# Tuning a minibinder against a Leptospira SRPBCC protein

The target is an SRPBCC domain-containing protein from Leptospira, possibly just one domain of it. Its binding site spans helices and strands, with a mix of aromatic, aliphatic and charged side chains.

Target sequence: METIRFSILIDADVKTVWHKMLEDSSYRIWAKEFHEGSYFEGSWEKESEIRFLAQDENDKPQGMYAKIRENIPYQFISIEHIGLISGGVIDTESEEVKNGPPLLKTIRFKKNPMEKQS

The binder has 80 residues and meets the site with two helices, a strand and neighboring loops.

Starting design: DDELVIRAIRDAFAEARRRAELRDGRRSPAERARLERLVRAAEERLEEVLEELAERGGPAHLLTLEAAAPNGRFRYTPLQ

In silico complex, binder last:
Amino acid sequence: METIRFSILIDADVKTVWHKMLEDSSYRIWAKEFHEGSYFEGSWEKESEIRFLAQDENDKPQGMYAKIRENIPYQFISIEHIGLISGGVIDTESEEVKNGPPLLKTIRFKKNPMEKQS
Amino acid sequence: DDELVIRAIRDAFAEARRRAELRDGRRSPAERARLERLVRAAEERLEEVLEELAERGGPAHLLTLEAAAPNGRFRYTPLQ
Repeated sequence: METIRFSILIDADVKTVWHKMLEDSSYRIWAKEFHEGSYFEGSWEKESEIRFLAQDENDKPQGMYAKIRENIPYQFISIEHIGLISGGVIDTESEEVKNGPPLLKTIRFKKNPMEKQS
Repeated sequence: DDELVIRAIRDAFAEARRRAELRDGRRSPAERARLERLVRAAEERLEEVLEELAERGGPAHLLTLEAAAPNGRFRYTPLQ
């Protein structure tokens, strides 16, 4: 198993970054860079199902079916890919799913260690 | 400020995606060269956004964003 980690420093309030990443309206703005018309359906709550979606050529949903494995607000979110969505149909069993993309994606927020709060 | 933060998020995930695509060993030399140019472009865009954030003099909180995709293949798809 191989893991890719990417870290950057964003000089902005953590609550703002968290909300703009996950909220419906702002998600639709930043995510369209990767696929026009990207959106999500579901919940960010721990153990909730969430679907990351866009429309295919026939105006049917396609994307990733996932589960939130952890959500510690403003600190950590863990998303497990559990299936694919094609033509609006969720698939958790086919060989395409078994041979598909990474099973786990995590996003972590940390305060800059060079800053101290009183 | 919200617009600048949204751009920073976009550019951070774009850089992560390009780095994941570069780790894919099935790419030709031409494809790899194209991706390397795209990574440089994404890094330049991100640096510009971060400089703008720093110039605004807002709250002095720096944030580390980590994206981890454990698998044997490095295909990074956005949160779509």

All structures and binding outcomes here are computational predictions, not laboratory measurements. At each step, a script changes the best design so far, and the changes carry forward only if the calculation favors them.

## Step 1: F13V+P59K+L65W

What happens when the binder's helix residue 13 shrinks, loop residue 59 becomes lysine and strand residue 65 grows?

Result: The calculation disfavors the trio. Binder Phe13 contacts target Met21, Trp30 and Phe34, but valine no longer reaches Met21. Binder Trp65 picks up that methionine and target Phe6, apparently without compensating. Position 59 stays peripheral.

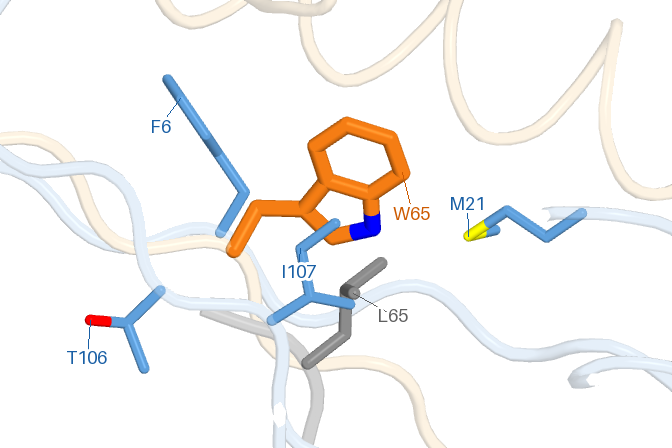
L65W near target Phe6, Met21 and Ile107, with the old side chain gray, the new one orange and target residues blue. In every panel, a dashed line is a polar contact in that particular model; some don't hold up in repeat predictions, and the text doesn't count them.

## Step 2: A16P+R45N+F74L

How does the binder take proline in its first helix, asparagine in its second and leucine in a loop?

Result: This variant is strongly disfavored, and it cannot be placed reliably on the target. Originally, binder Ala16 touches target Phe6, and binder Phe74 covers target Glu2 through Ile4. Proline disrupts helical hydrogen bonding, making it a plausible but unproven culprit.

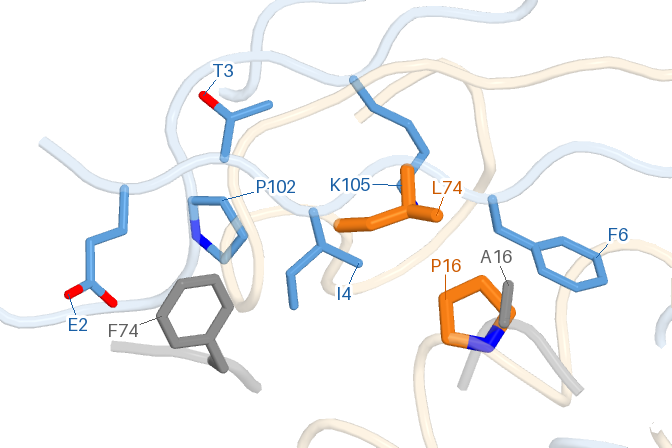
F74L and A16P overlaid on the earlier pose, near target Glu2, Ile4 and Phe6.

## Step 3: A20V+A41L+H61Y

Do larger side chains on both helices and the strand matter?

Result: The calculation has no real preference. Binder His61 only grazes the target, whereas tyrosine forms a backbone hydrogen bond with target Ile10 and meets Val14, Lys110 and Lys111. Both helix changes remain largely out of reach, and the added contacts bring no net gain.

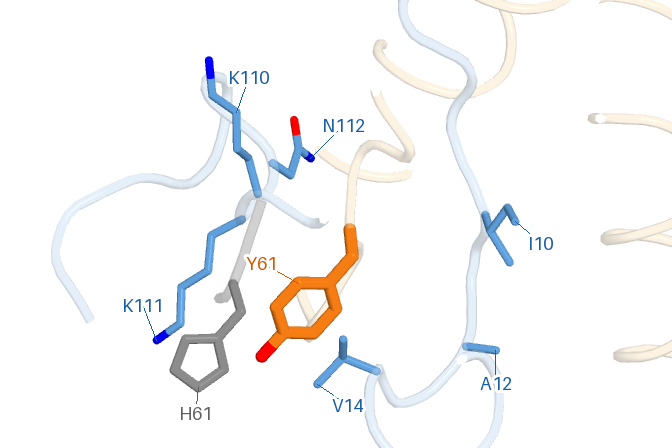
H61Y beside target Ile10, Val14, Lys110 and Lys111.

## Step 4: T64I+F74Y+T77I

What if strand and loop threonines become isoleucines, and loop residue 74 gains a hydroxyl?

Result: The set is neither favored nor disfavored. Binder Ile64 rests against target Arg5 and Lys110, but binder Tyr74 trades target Glu2 and Thr3 for Pro102. Position 77 keeps its hydrogen bond. Gains and losses may cancel.

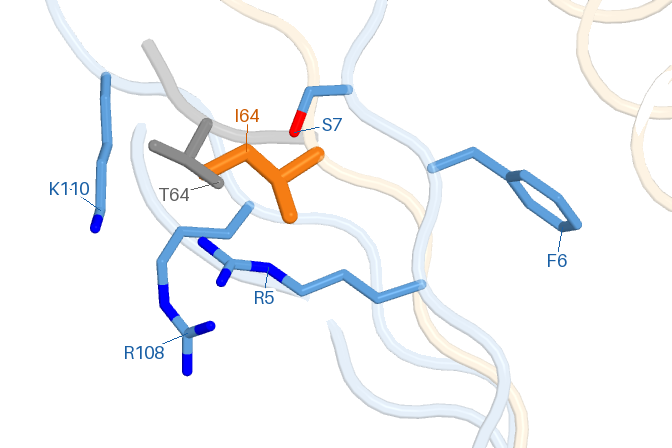
T64I among target Arg5, Arg108 and Lys110.

## Step 5: H61M

How does methionine fare at strand position 61?

Result: The calculation favors it, and H61M is kept. Where histidine makes glancing contact, binder Met61 nestles against target Ile10, Val14, Val17 and Phe109, with backbone hydrogen bonds to Ile10 and Ala12. Tyrosine also gains the Ile10 bond, so methionine's advantage probably lies in its flexible fit to this nonpolar patch.

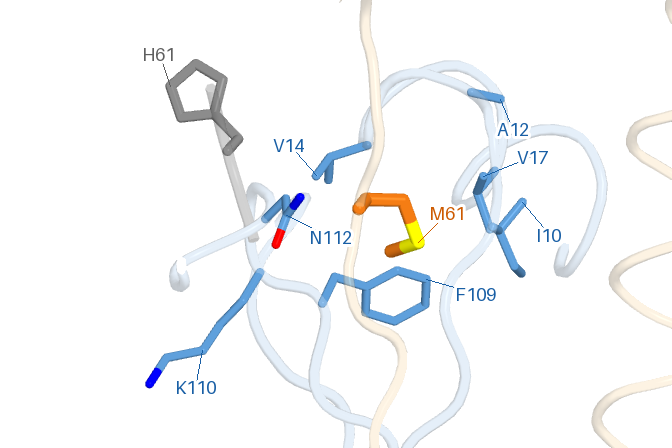
H61M with target Ile10, Val14, Val17 and Phe109.

## Step 6: V5A+I6L+A8I

What comes of redistributing bulk early in the first helix?

Result: These changes are disfavored. Binder Val5 lies against target Thr16, Val17 and Lys20, while alanine only brushes Thr16. Binder Leu6 also loses target Lys20, and position 8 gains no new partner. Thinner packing on this target helix is the likely cost.

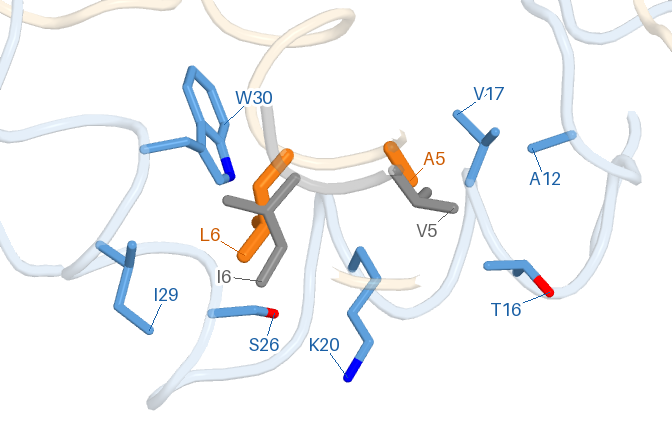
I6L and V5A near target Thr16, Val17, Lys20 and Trp30.

## Step 7: A67F

Does a ring suit strand position 67?

Result: Phenylalanine is favored and joins the best design so far. The backbone hydrogen bond to target Ile4 survives, while packing shifts from Ile4 to target Lys105. Lysine has a long hydrocarbon stem, which plausibly offers the ring a surface that alanine cannot reach.

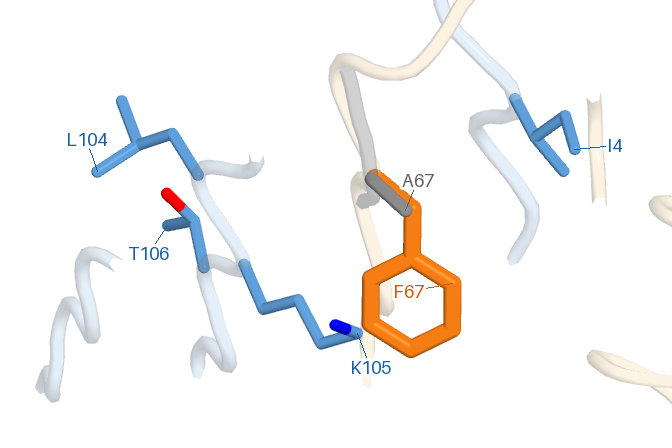
A67F beside target Ile4 and Lys105.

## Step 8: R17V

Can valine stand in for arginine in the first helix?

Result: The calculation disfavors the swap. Both residues touch target Phe34, so the local contacts do not explain it. Valine's weaker preference for helices may contribute.

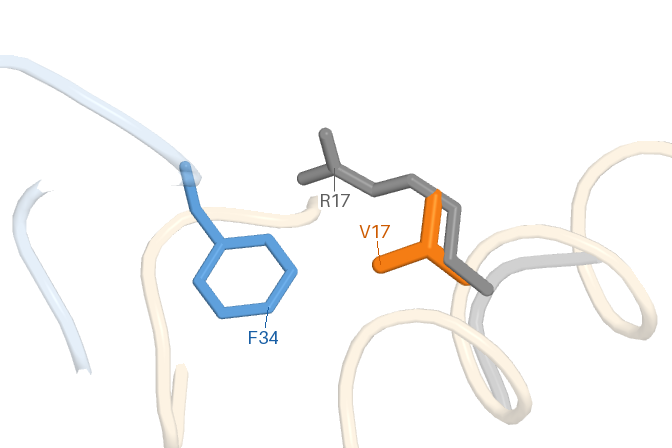
R17V next to target Phe34.

## Step 9: L46R

What does a new positive charge do on the second helix?

Result: The calculation rates it about the same. Binder Leu46 leans on target Leu9, whereas arginine merely skims target Ser7. That leucine contact appears dispensable here.

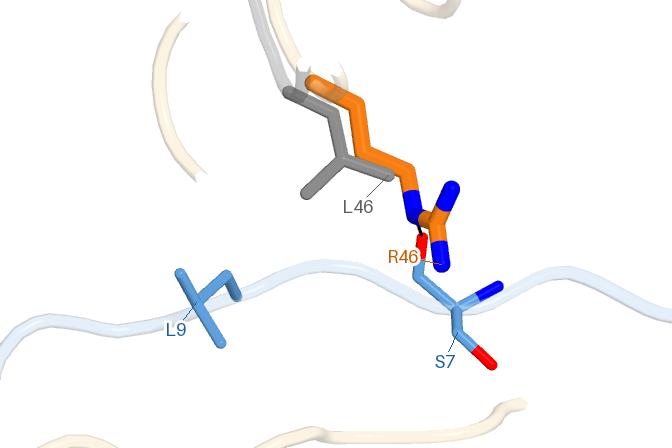
L46R near target Ser7 and Leu9.

## Step 10: R23E+E66Q+P78R

How about rearranging charges across the first helix, strand and tail?

Result: The combination is disfavored. Binder Gln66 keeps its backbone hydrogen bond to target Thr106 but, being neutral, loses glutamate's salt bridge to target Arg5. Binder position 78 leaves target Phe34, while position 23 still touches target Ile4. The lost charge pair is one possible cause.

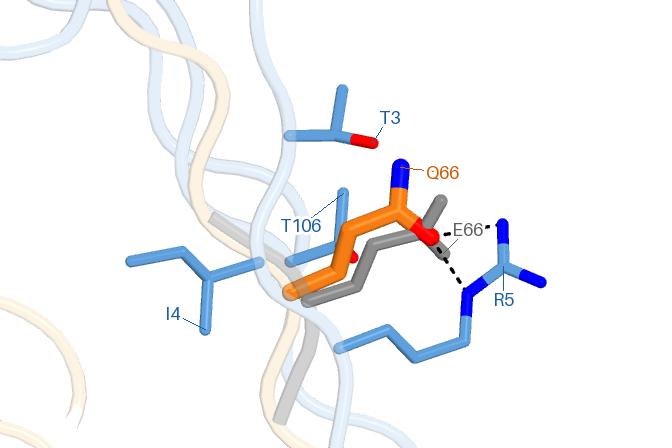
E66Q with target Thr3, Arg5 and Thr106.

## Step 11: A14V+R17Q+A69S

What follows from valine and glutamine in the first helix, plus serine in the strand?

Result: The calculation favors the set, so all three carry forward. Binder Val14 adds target Glu33 to alanine's contact with Phe34. Binder Gln17 stays on target Phe34, and binder Ser69 retains the backbone bond to target Glu2. Valine's extra packing may help, though its effect is not isolated.

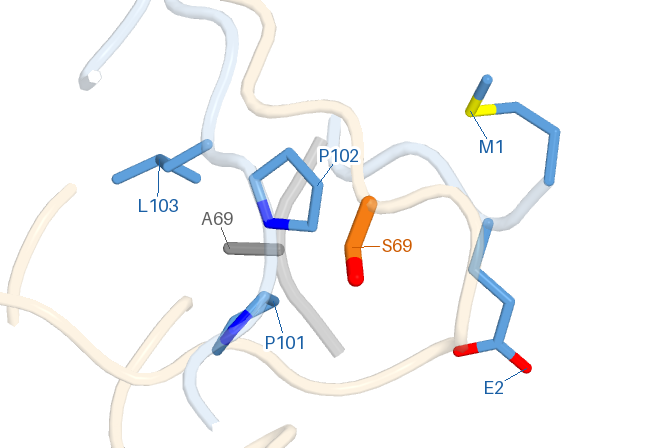
A69S near target Met1, Glu2 and Pro102.

## Step 12: I6L

What does this first-helix change do alone?

Result: It comes out roughly even, and isoleucine stays. Both side chains reach target Lys20, Ser26, Ile29 and Trp30. This suggests that V5A or A8I matters more in step 6, although the surrounding design has since changed.

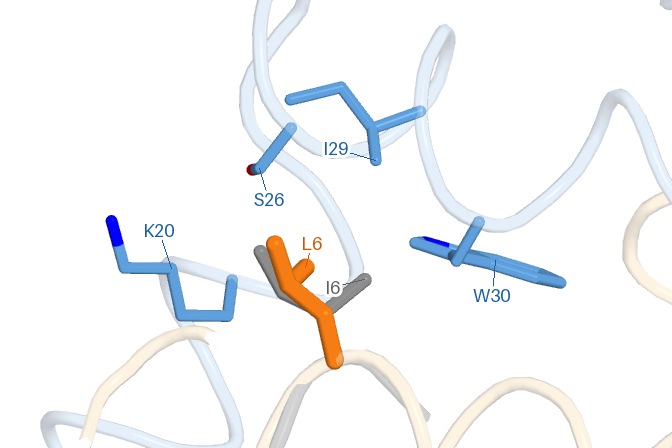
I6L among target Lys20, Ser26, Ile29 and Trp30.

## Step 13: R10K+Q17N+S69Y

What if two first-helix side chains shorten while strand residue 69 grows?

Result: The calculation disfavors this by a wide margin. Binder Lys10 loses arginine's contact with target Trp30, and binder Asn17 falls away from target Phe34. Binder Tyr69 adds packing on target Ile4. Reduced coverage of the two target rings may outweigh that addition.

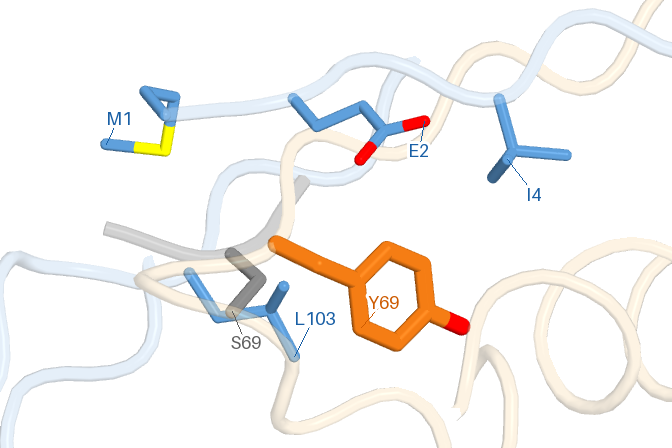
S69Y beside target Glu2, Ile4 and Leu103.

## Step 14: I6E+F67A+L79F

How does a helix glutamate fare alongside a ring removed from the strand and another added to the tail?

Result: The variant is disfavored. Binder Glu6 gains a salt bridge to target Lys20 but loses Trp30, and binder Ala67 gives up target Lys105. Binder Phe79 reaches a broad patch including target Tyr27, Trp44 and Phe52. Undoing the favored A67F probably accounts for part of the decline.

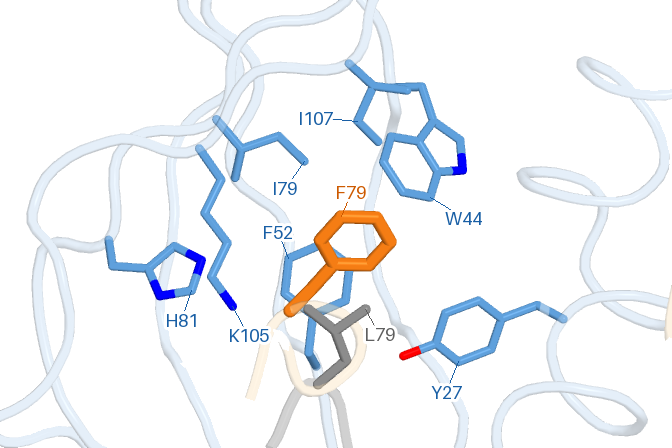
L79F among target Tyr27, Trp44, Phe52 and Ile107.

## Step 15: V14L

Does helix position 14 suit a longer side chain?

Result: Leucine is disfavored. Like valine, it touches target Glu33 and Phe34, so those contacts leave the difference unexplained. Packing shifts elsewhere, hinting that the extra bulk alters how the binder sits.

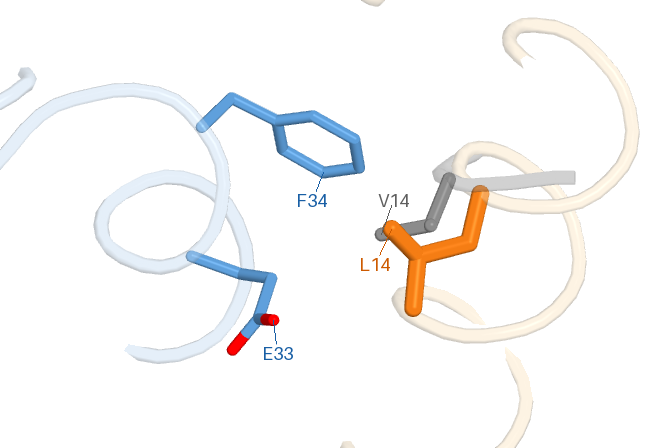
V14L next to target Glu33 and Phe34.

## Step 16: E15I+A16I+P78R

What do neighboring helix isoleucines and a tail arginine bring?

Result: The calculation favors them, and all are kept. Binder Ala16 only grazes target Phe6, whereas isoleucine spans Ile4, Arg5 and Phe6. Binder Ile15 puts hydrocarbon in place of a charge beside the same ring. Binder Arg78 leaves target Phe34 and scarcely meets His35. The isoleucines seem the likelier contributors, though none of the three is tested alone.

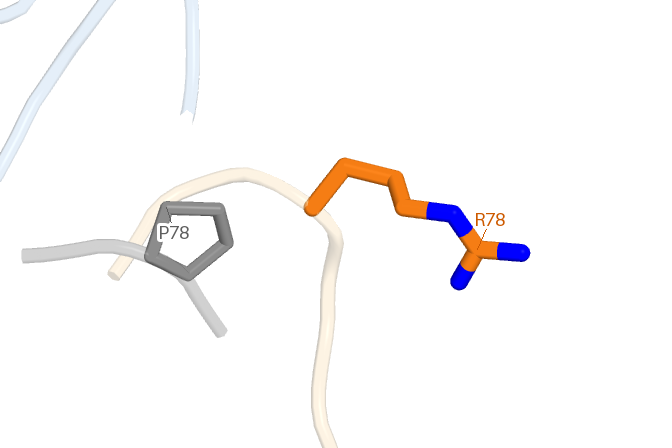
P78R, with no target residue close enough to be drawn.

## The overall best design

The best design combines A14V+E15I+A16I+R17Q+H61M+A67F+A69S+P78R. The calculation strongly favors it over the start and predicts its interface with confidence.

Final sequence: DDELVIRAIRDAFVIIQRRAELRDGRRSPAERARLERLVRAAEERLEEVLEELAERGGPAMLLTLEFASPNGRFRYTRLQ

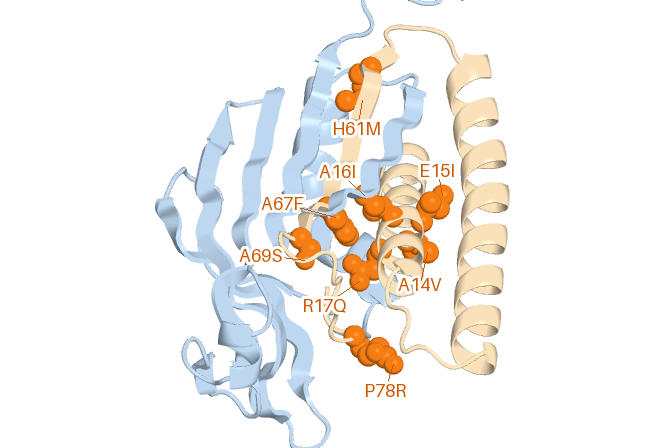
The final complex, with the target pale blue, the binder pale orange and the changed side chains as orange spheres.

## What this target wants

The predictions favor a first helix with a broad nonpolar face. Binder Val5, Ile6 (or leucine), Ile9 and Phe13 cover the target helices around Val17, Met21 and Trp30, while binder Ile15 and Ile16 cover target Phe6. Around target Trp30 and Phe34, the preferred binder combines long polar side chains, Arg10 and Gln17, with a compact Val14.

They also favor a binder strand whose backbone pairs with target strands on both sides. Along it, flexible Met61 fills a nonpolar patch, acidic Glu66 meets target Arg5, and aromatic Phe67 lies against target Lys105.

The calculations argue against valine at binder position 17 and leucine at 14. Less certainly, because these changes come in groups, they discourage proline in the first helix, smaller side chains at 5, 10 and 13, asparagine at 17, and loss of the charge at 66. Extra contacts alone do not ensure better predicted binding, especially when existing packing is lost along the way.